Nanobody variants against an actinomycete cytidine deaminase

An aspartate projecting from the N-terminal helix marked the site on this cytidine deaminase from Actinomycetes, beside a patch of alanines and an exposed strand edge. All structures and binding effects described here were computed, and none was measured.

Target sequence: MDWAALQDAARAASAHAYVPYSKYPVGAAALTEDGRIVTGANVENASYGLTLCAECSLVSALHMSGGGRLMAFSCVDGAGNILMPCGRCRQLLHEFRAPGMQLMTISGIKTMDEVLPDAFGPENLG

Starting nanobody (VHH), numbered sequentially rather than by an antibody scheme: QVQLVESGGGLVQTGGSLRLSCAASGRTSSIRYSGWFRQAPGKEREFVSSISKTGGLIFYANSVKGRFTISRDNAKNTVYLQMNSLKAEDTAVYYCAATDDLEINLRSESGFQYWGQGTQVTVSS

This is the structural model for those sequences.
Amino acid sequence: MDWAALQDAARAASAHAYVPYSKYPVGAAALTEDGRIVTGANVENASYGLTLCAECSLVSALHMSGGGRLMAFSCVDGAGNILMPCGRCRQLLHEFRAPGMQLMTISGIKTMDEVLPDAFGPENLG
Amino acid sequence: QVQLVESGGGLVQTGGSLRLSCAASGRTSSIRYSGWFRQAPGKEREFVSSISKTGGLIFYANSVKGRFTISRDNAKNTVYLQMNSLKAEDTAVYYCAATDDLEINLRSESGFQYWGQGTQVTVSS
Repeated sequence: MDWAALQDAARAASAHAYVPYSKYPVGAAALTEDGRIVTGANVENASYGLTLCAECSLVSALHMSGGGRLMAFSCVDGAGNILMPCGRCRQLLHEFRAPGMQLMTISGIKTMDEVLPDAFGPENLG
Repeated sequence: QVQLVESGGGLVQTGGSLRLSCAASGRTSSIRYSGWFRQAPGKEREFVSSISKTGGLIFYANSVKGRFTISRDNAKNTVYLQMNSLKAEDTAVYYCAATDDLEINLRSESGFQYWGQGTQVTVSS
């Protein structure tokens, strides 16, 4: 997995962030099973509970470009520092994980199951 | 802003080898992904291989896996396609492609912005 290429895409995506309140841009990038690169950036709202994390627009881009599942994910701030997805965004990513999906984390490469163990998923719906 | 020039095509016998080169010029530092595509007479252009700028993300079409190798030399701004064990079905015009887009399907021509003029590869029995 070419983590440097993915992190470069994530950092470039952060330039599209809308962050007038925090001034802290976040960009995300992922590789799909079928070889697409999809990206996202955070979009803040004055009502902070409505803020969209970079992962939100990334999942939207996934489906706008044809759907499918994610093999690898990284997110960074505008300076390129590795960030962790928040809990909500780990659930968003979990929904679209491919088997063995990997994330670059502050403590190294981990699987989706390692960052969100015992997750609620589609198999829990009747 | 980016120009691509293929070279290395020619006539080769079945089972032989050929190495294609794609030299990039212009704003080459902006290139994020490069690839090779081919078009046989009467057929649509099809994906052959793609590579990231760092060389760590590589894809191949199923029909060429194990026989073709994509690589790059960043000092020369050149991407290569080493073609071994060539078959008659590999006969085609081979095109180099590149993009600076953040989002792309690395197996599809639709995401690539820059294209060379092509080089003919003919595999004879």

In the starting model, that aspartate, target D8, formed a salt bridge with R32 of the binder's CDR1, while binder Y33 rested on target I37. CDR2 met target D2, L31 and G35. CDR3 lay against target A9 and A12 and followed the target from G35 to T39, pairing with its backbone. Each variant was built on the incumbent, the best design up to that point.

1. F59I replaced a CDR2 phenylalanine that lay against target L31 and G35. Applied to the starting design, the substitution was predicted to disfavor binding, and it was dropped. The variant could not be placed reliably on the target. A branched side chain may have covered this surface less well than the flat ring.

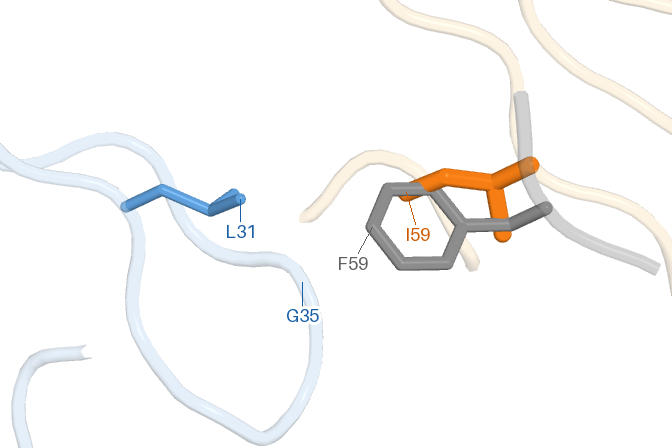
F59I beside target L31 and G35, with the old side chain in gray, the new one in orange and target residues in blue. These views use one predicted model apiece and draw its polar contacts as dashes; the description keeps to bonds found in a majority of the models.

2. I104V shortened a CDR3 residue whose backbone hydrogen-bonded to that of target I37. It left the modelled hold on the target tighter, and the variant became the incumbent. Valine kept the backbone bond and also packed against I37, suggesting that the smaller side chain settled more closely on the strand. In CDR2, G56 gained a backbone hydrogen bond to target D2, while L57 lost its packing there.

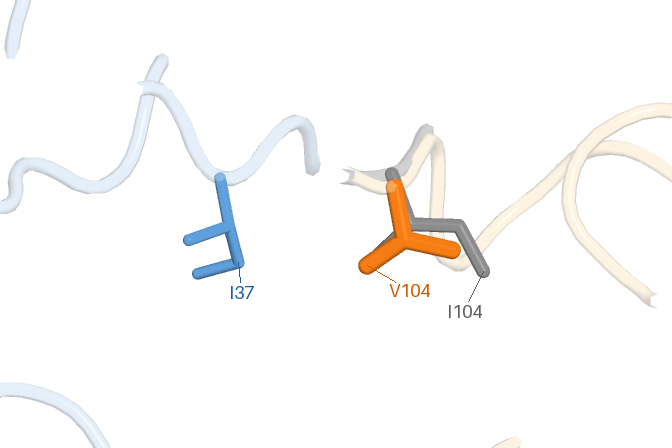
I104V shown with target I37.

3. R32K exchanged the CDR1 arginine, salt-bridged to target D8, for lysine. In this variant, the binder's predicted hold was much weaker, so arginine stayed. No dependable pose emerged. Positive charge alone was apparently insufficient, perhaps because the bridge needed arginine's reach and its broad guanidinium group.

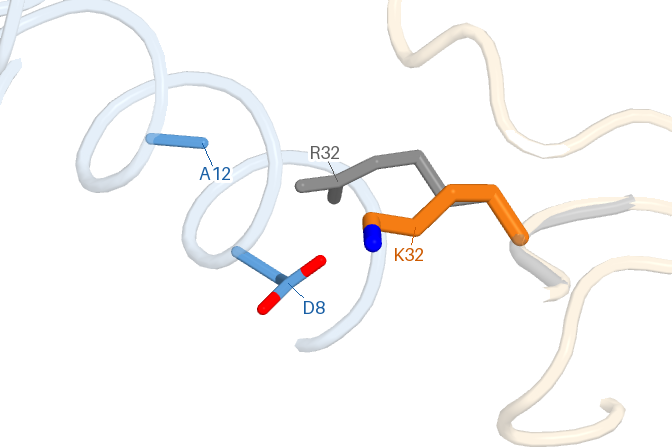
R32K laid onto the earlier design's pose, with target D8 and A12.

4. R32L put a hydrophobic side chain in place of the same partner of target D8. Following this substitution, the binder was expected to bind far less tightly than the incumbent. Its placement was uncertain, but leucine cannot pair with a carboxylate, so losing the salt bridge was the likely cost.

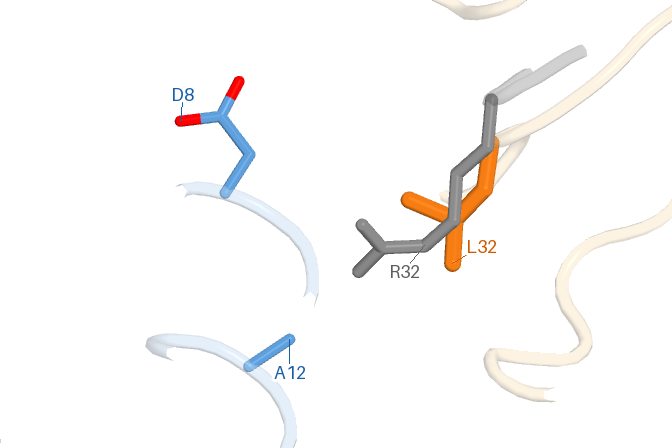
R32L near target D8 and A12.

5. E103T altered a CDR3 glutamate that packed against target V38 and T39 and hydrogen-bonded to both the backbone and side chain of T39. The binder bearing it was computed to engage the target far less tightly than the incumbent did. The complex was poorly defined. Threonine was probably too short to reproduce the bonds to T39.

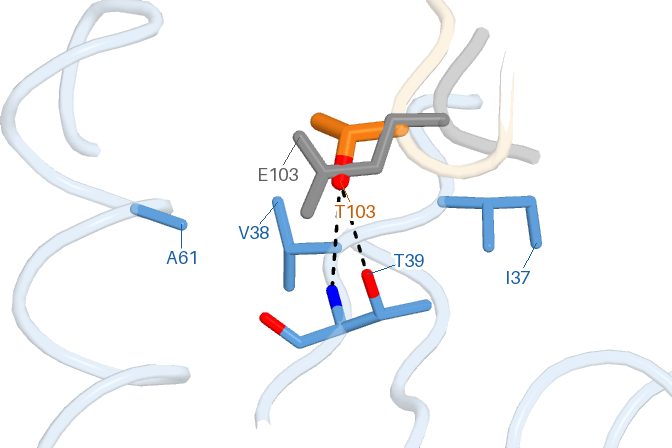
E103T with target I37, V38, T39 and A61.

6. G111S added a small polar side chain at a CDR3 position with no persistent target contact. Applied to the incumbent, it was roughly binding-neutral in the prediction and was not kept. Serine found no lasting partner on the target either, which presumably explained the indifference.

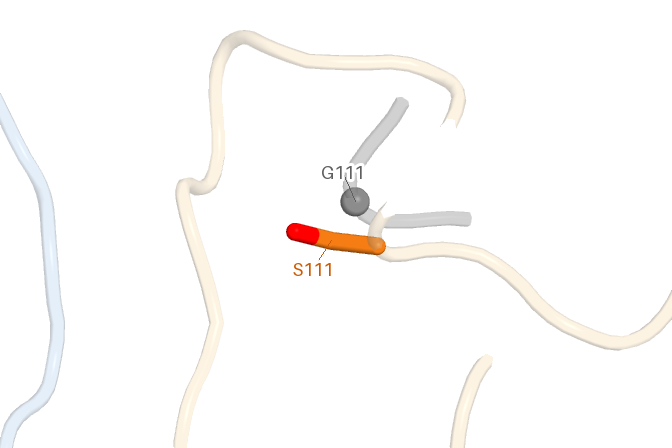
G111S, with no target residue close enough to draw.

7. L57R changed a CDR2 leucine that only grazed target M1, D2, L31 and I37. It left the predicted hold much looser than the incumbent's, and no trustworthy pose was found. The leucine's light contacts did not account for so large a loss. Possibly a long, charged side chain could not be accommodated beside the nonpolar L31 and I37.

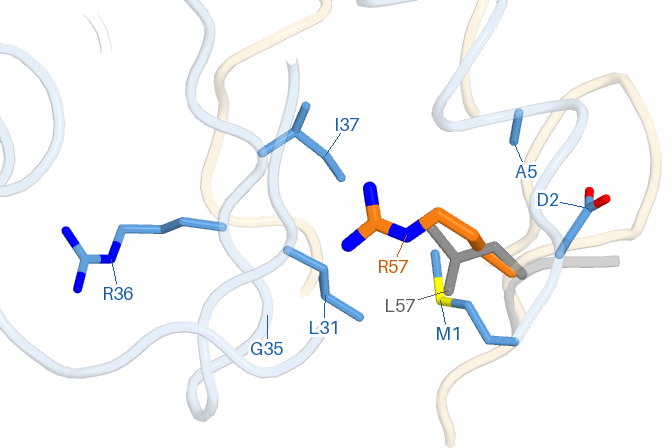
L57R laid onto the earlier design's pose, with target M1, D2, A5, L31, G35, R36 and I37.

8. L106T replaced a CDR3 leucine that lay against target I37 and shared a backbone hydrogen bond with target G35. In this variant, the computed hold was far weaker, and leucine was retained. The binding geometry was unresolved. Threonine offered the same backbone groups, so the loss more plausibly came from its side chain, which is shorter, more polar and branched next to the backbone.

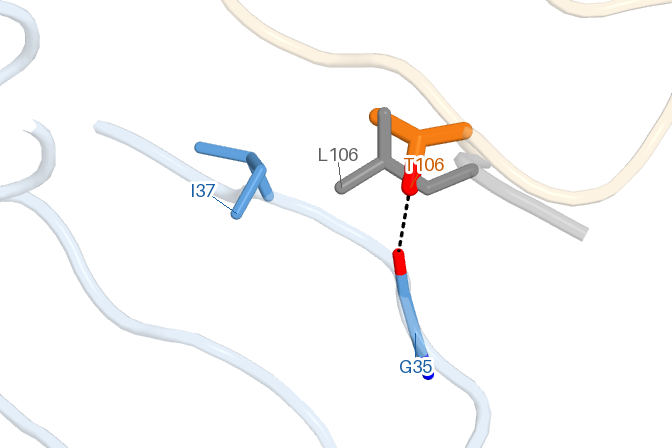
L106T beside target G35 and I37.

9. L57H returned to the CDR2 leucine that brushed target M1, D2, L31 and I37. With histidine there, the binder was expected to bind much less tightly than the incumbent. It could not be positioned with confidence. Together with L57R, this suggested that the spot tolerated a compact aliphatic group better than a bulky polar one.

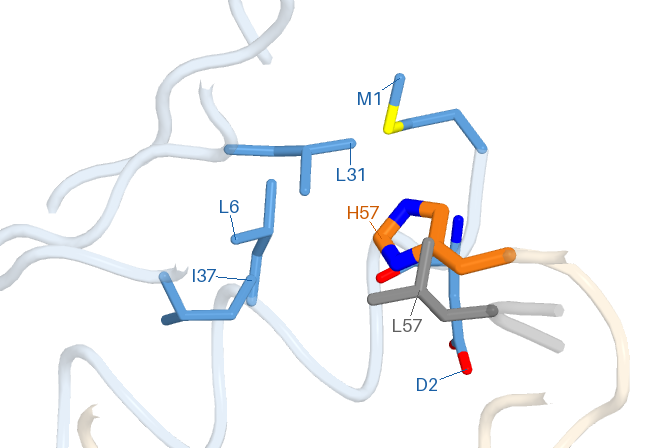
L57H among target M1, D2, L6, L31 and I37.

10. S52Y enlarged a CDR2 serine that, in the incumbent, made only glancing contact with target D2 and A5. The binder bearing it was predicted to engage the target less tightly, so serine stayed. The variant had no well-defined pose. There may have been too little room for a ring against the start of the target's helix.

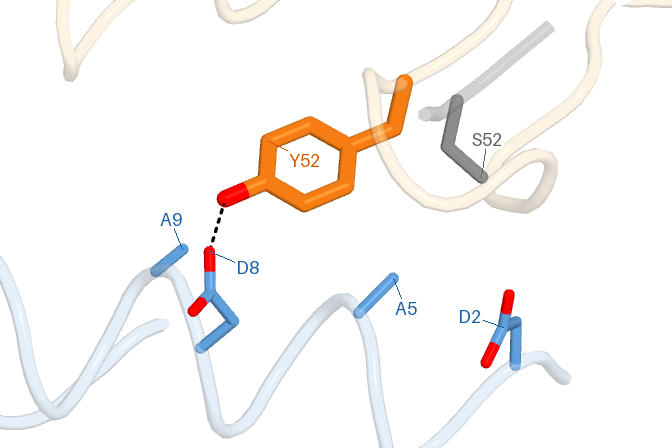
S52Y with target D2, A5, D8 and A9.

11. L102Y placed an aromatic ring where a CDR3 leucine rested on target A9, A12, A13 and T39. Applied to the incumbent, it was predicted to favor binding strongly, and it was carried forward with I104V. Tyrosine preserved those contacts and added a hydrogen bond to target H16. The small alanines probably left room for the ring to lie along the helix while its hydroxyl reached the histidine. Elsewhere, binder L57 gained packing on target L31, whereas binder G56 lost its bond to target D2 and binder E103 its packing on target V38.

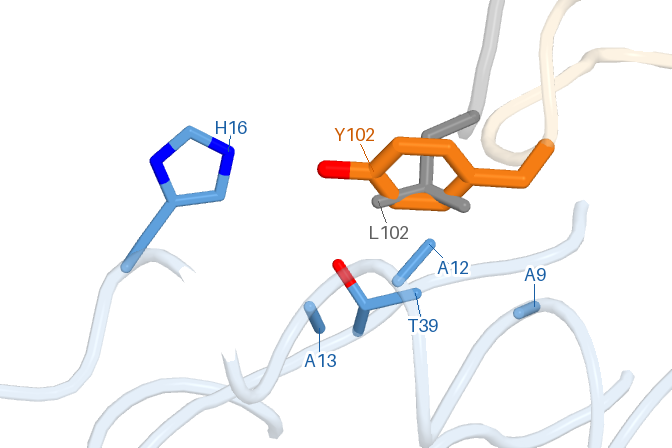
L102Y with target A9, A12, A13, H16 and T39.

12. N105H changed a CDR3 asparagine that leaned on target R36. It left the modelled hold about as it was, and the incumbent stood. Histidine leaned on R36 too, so either polar side chain seemed able to supply this contact.

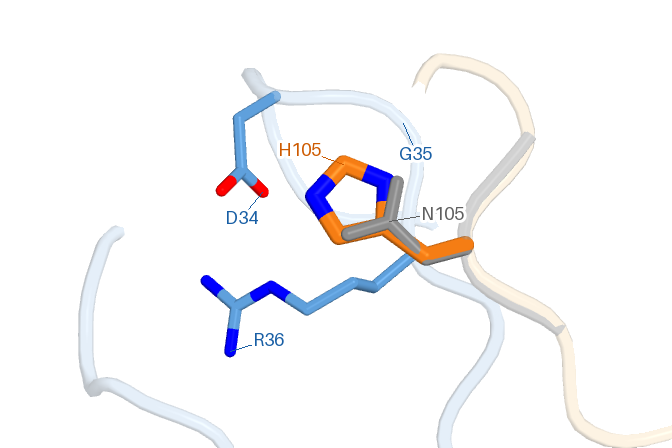
N105H near target D34, G35 and R36.

13. R32H put histidine in place of the arginine paired with target D8. In this variant, the predicted hold was weaker than the incumbent's, and the substitution was discarded. Histidine made no consistent target contact. Binder Y102 gained packing on target D8 but lost its contacts with A13 and T39 and its hydrogen bond to H16. The salt bridge may therefore have helped to keep CDR3 in position as well.

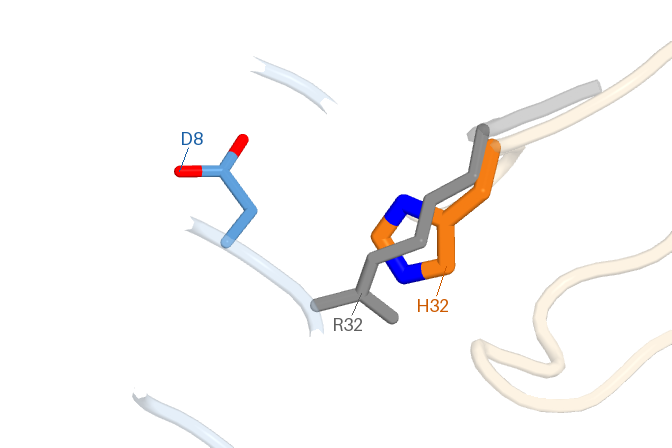
R32H shown with target D8.

14. G56K gave a side chain to a CDR2 glycine that lay just within reach of target M1 and D2. Following this substitution, the binder was expected to bind more tightly, and the variant became the incumbent. Lysine packed against D2. Attraction between their opposite charges may have contributed, although no salt bridge was seen in the model.

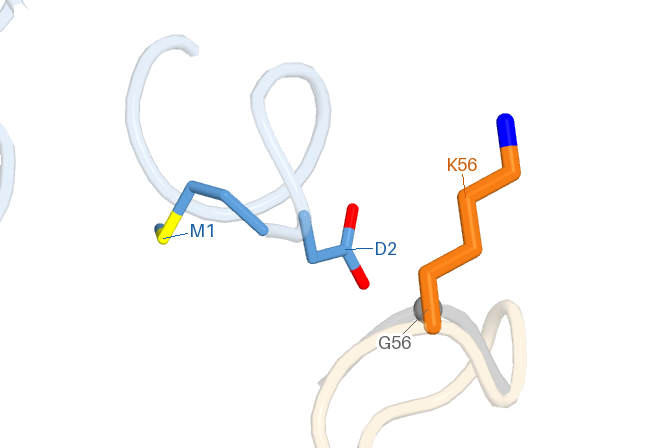
G56K beside target M1 and D2.

15. S34N altered a CDR1 serine that had no stable contact with the target. The binder bearing it was computed to engage the target about as tightly as the incumbent did, and it was not adopted. Asparagine likewise formed no lasting contact, consistent with a position outside the interface.

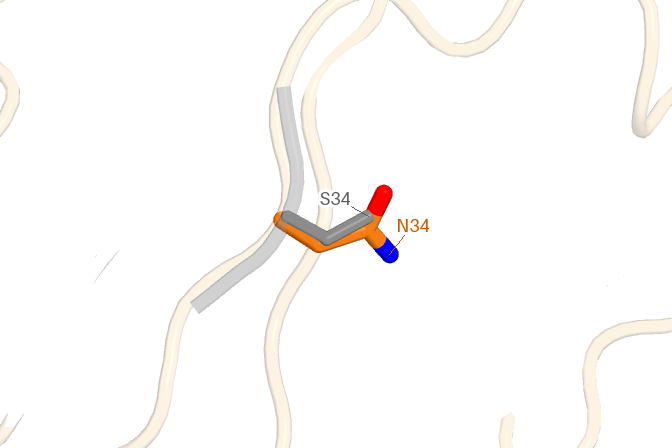
S34N, with no target residue near enough to be shown.

The best design overall carried G56K, L102Y and I104V. It was predicted to bind far better than the starting nanobody, and its interface was modelled with confidence.

Final sequence: QVQLVESGGGLVQTGGSLRLSCAASGRTSSIRYSGWFRQAPGKEREFVSSISKTGKLIFYANSVKGRFTISRDNAKNTVYLQMNSLKAEDTAVYYCAATDDYEVNLRSESGFQYWGQGTQVTVSS

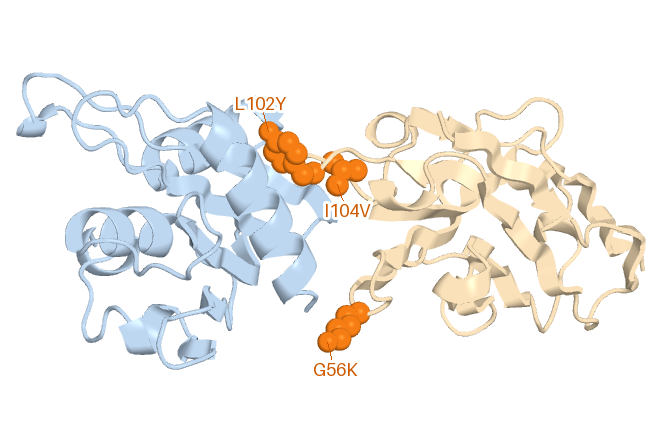
The whole final complex, with the target in pale blue, the binder in pale orange and the side chains that differ from the start as orange spheres.

The predictions favored a binder whose CDR3 spanned the target's helix and strand edge. Tyrosine at binder position 102, covering the alanine patch and bonding to target H16, gave the largest gain. Along the strand, the models preferred glutamate at 103 for target T39, and valine at 104 and leucine at 106, whose side chains met target I37 while their backbones paired with I37 and G35. In CDR1, they favored arginine at 32 opposite target D8. Binder Y33 also contacted the strand but was never varied.

In CDR2, the predictions favored hydrophobic L57 and F59 over target L31, and polar residues around target D2: lysine at 56, a small serine at 52, and the untested T54, the last two supplying hydrogen bonds. They disfavored lysine, leucine or histidine at 32, bulky polar residues at 57, tyrosine at 52, isoleucine at 59, and shortening 103 or 106 to threonine. The substitutions tried at binder positions 34, 105 and 111 made little predicted difference.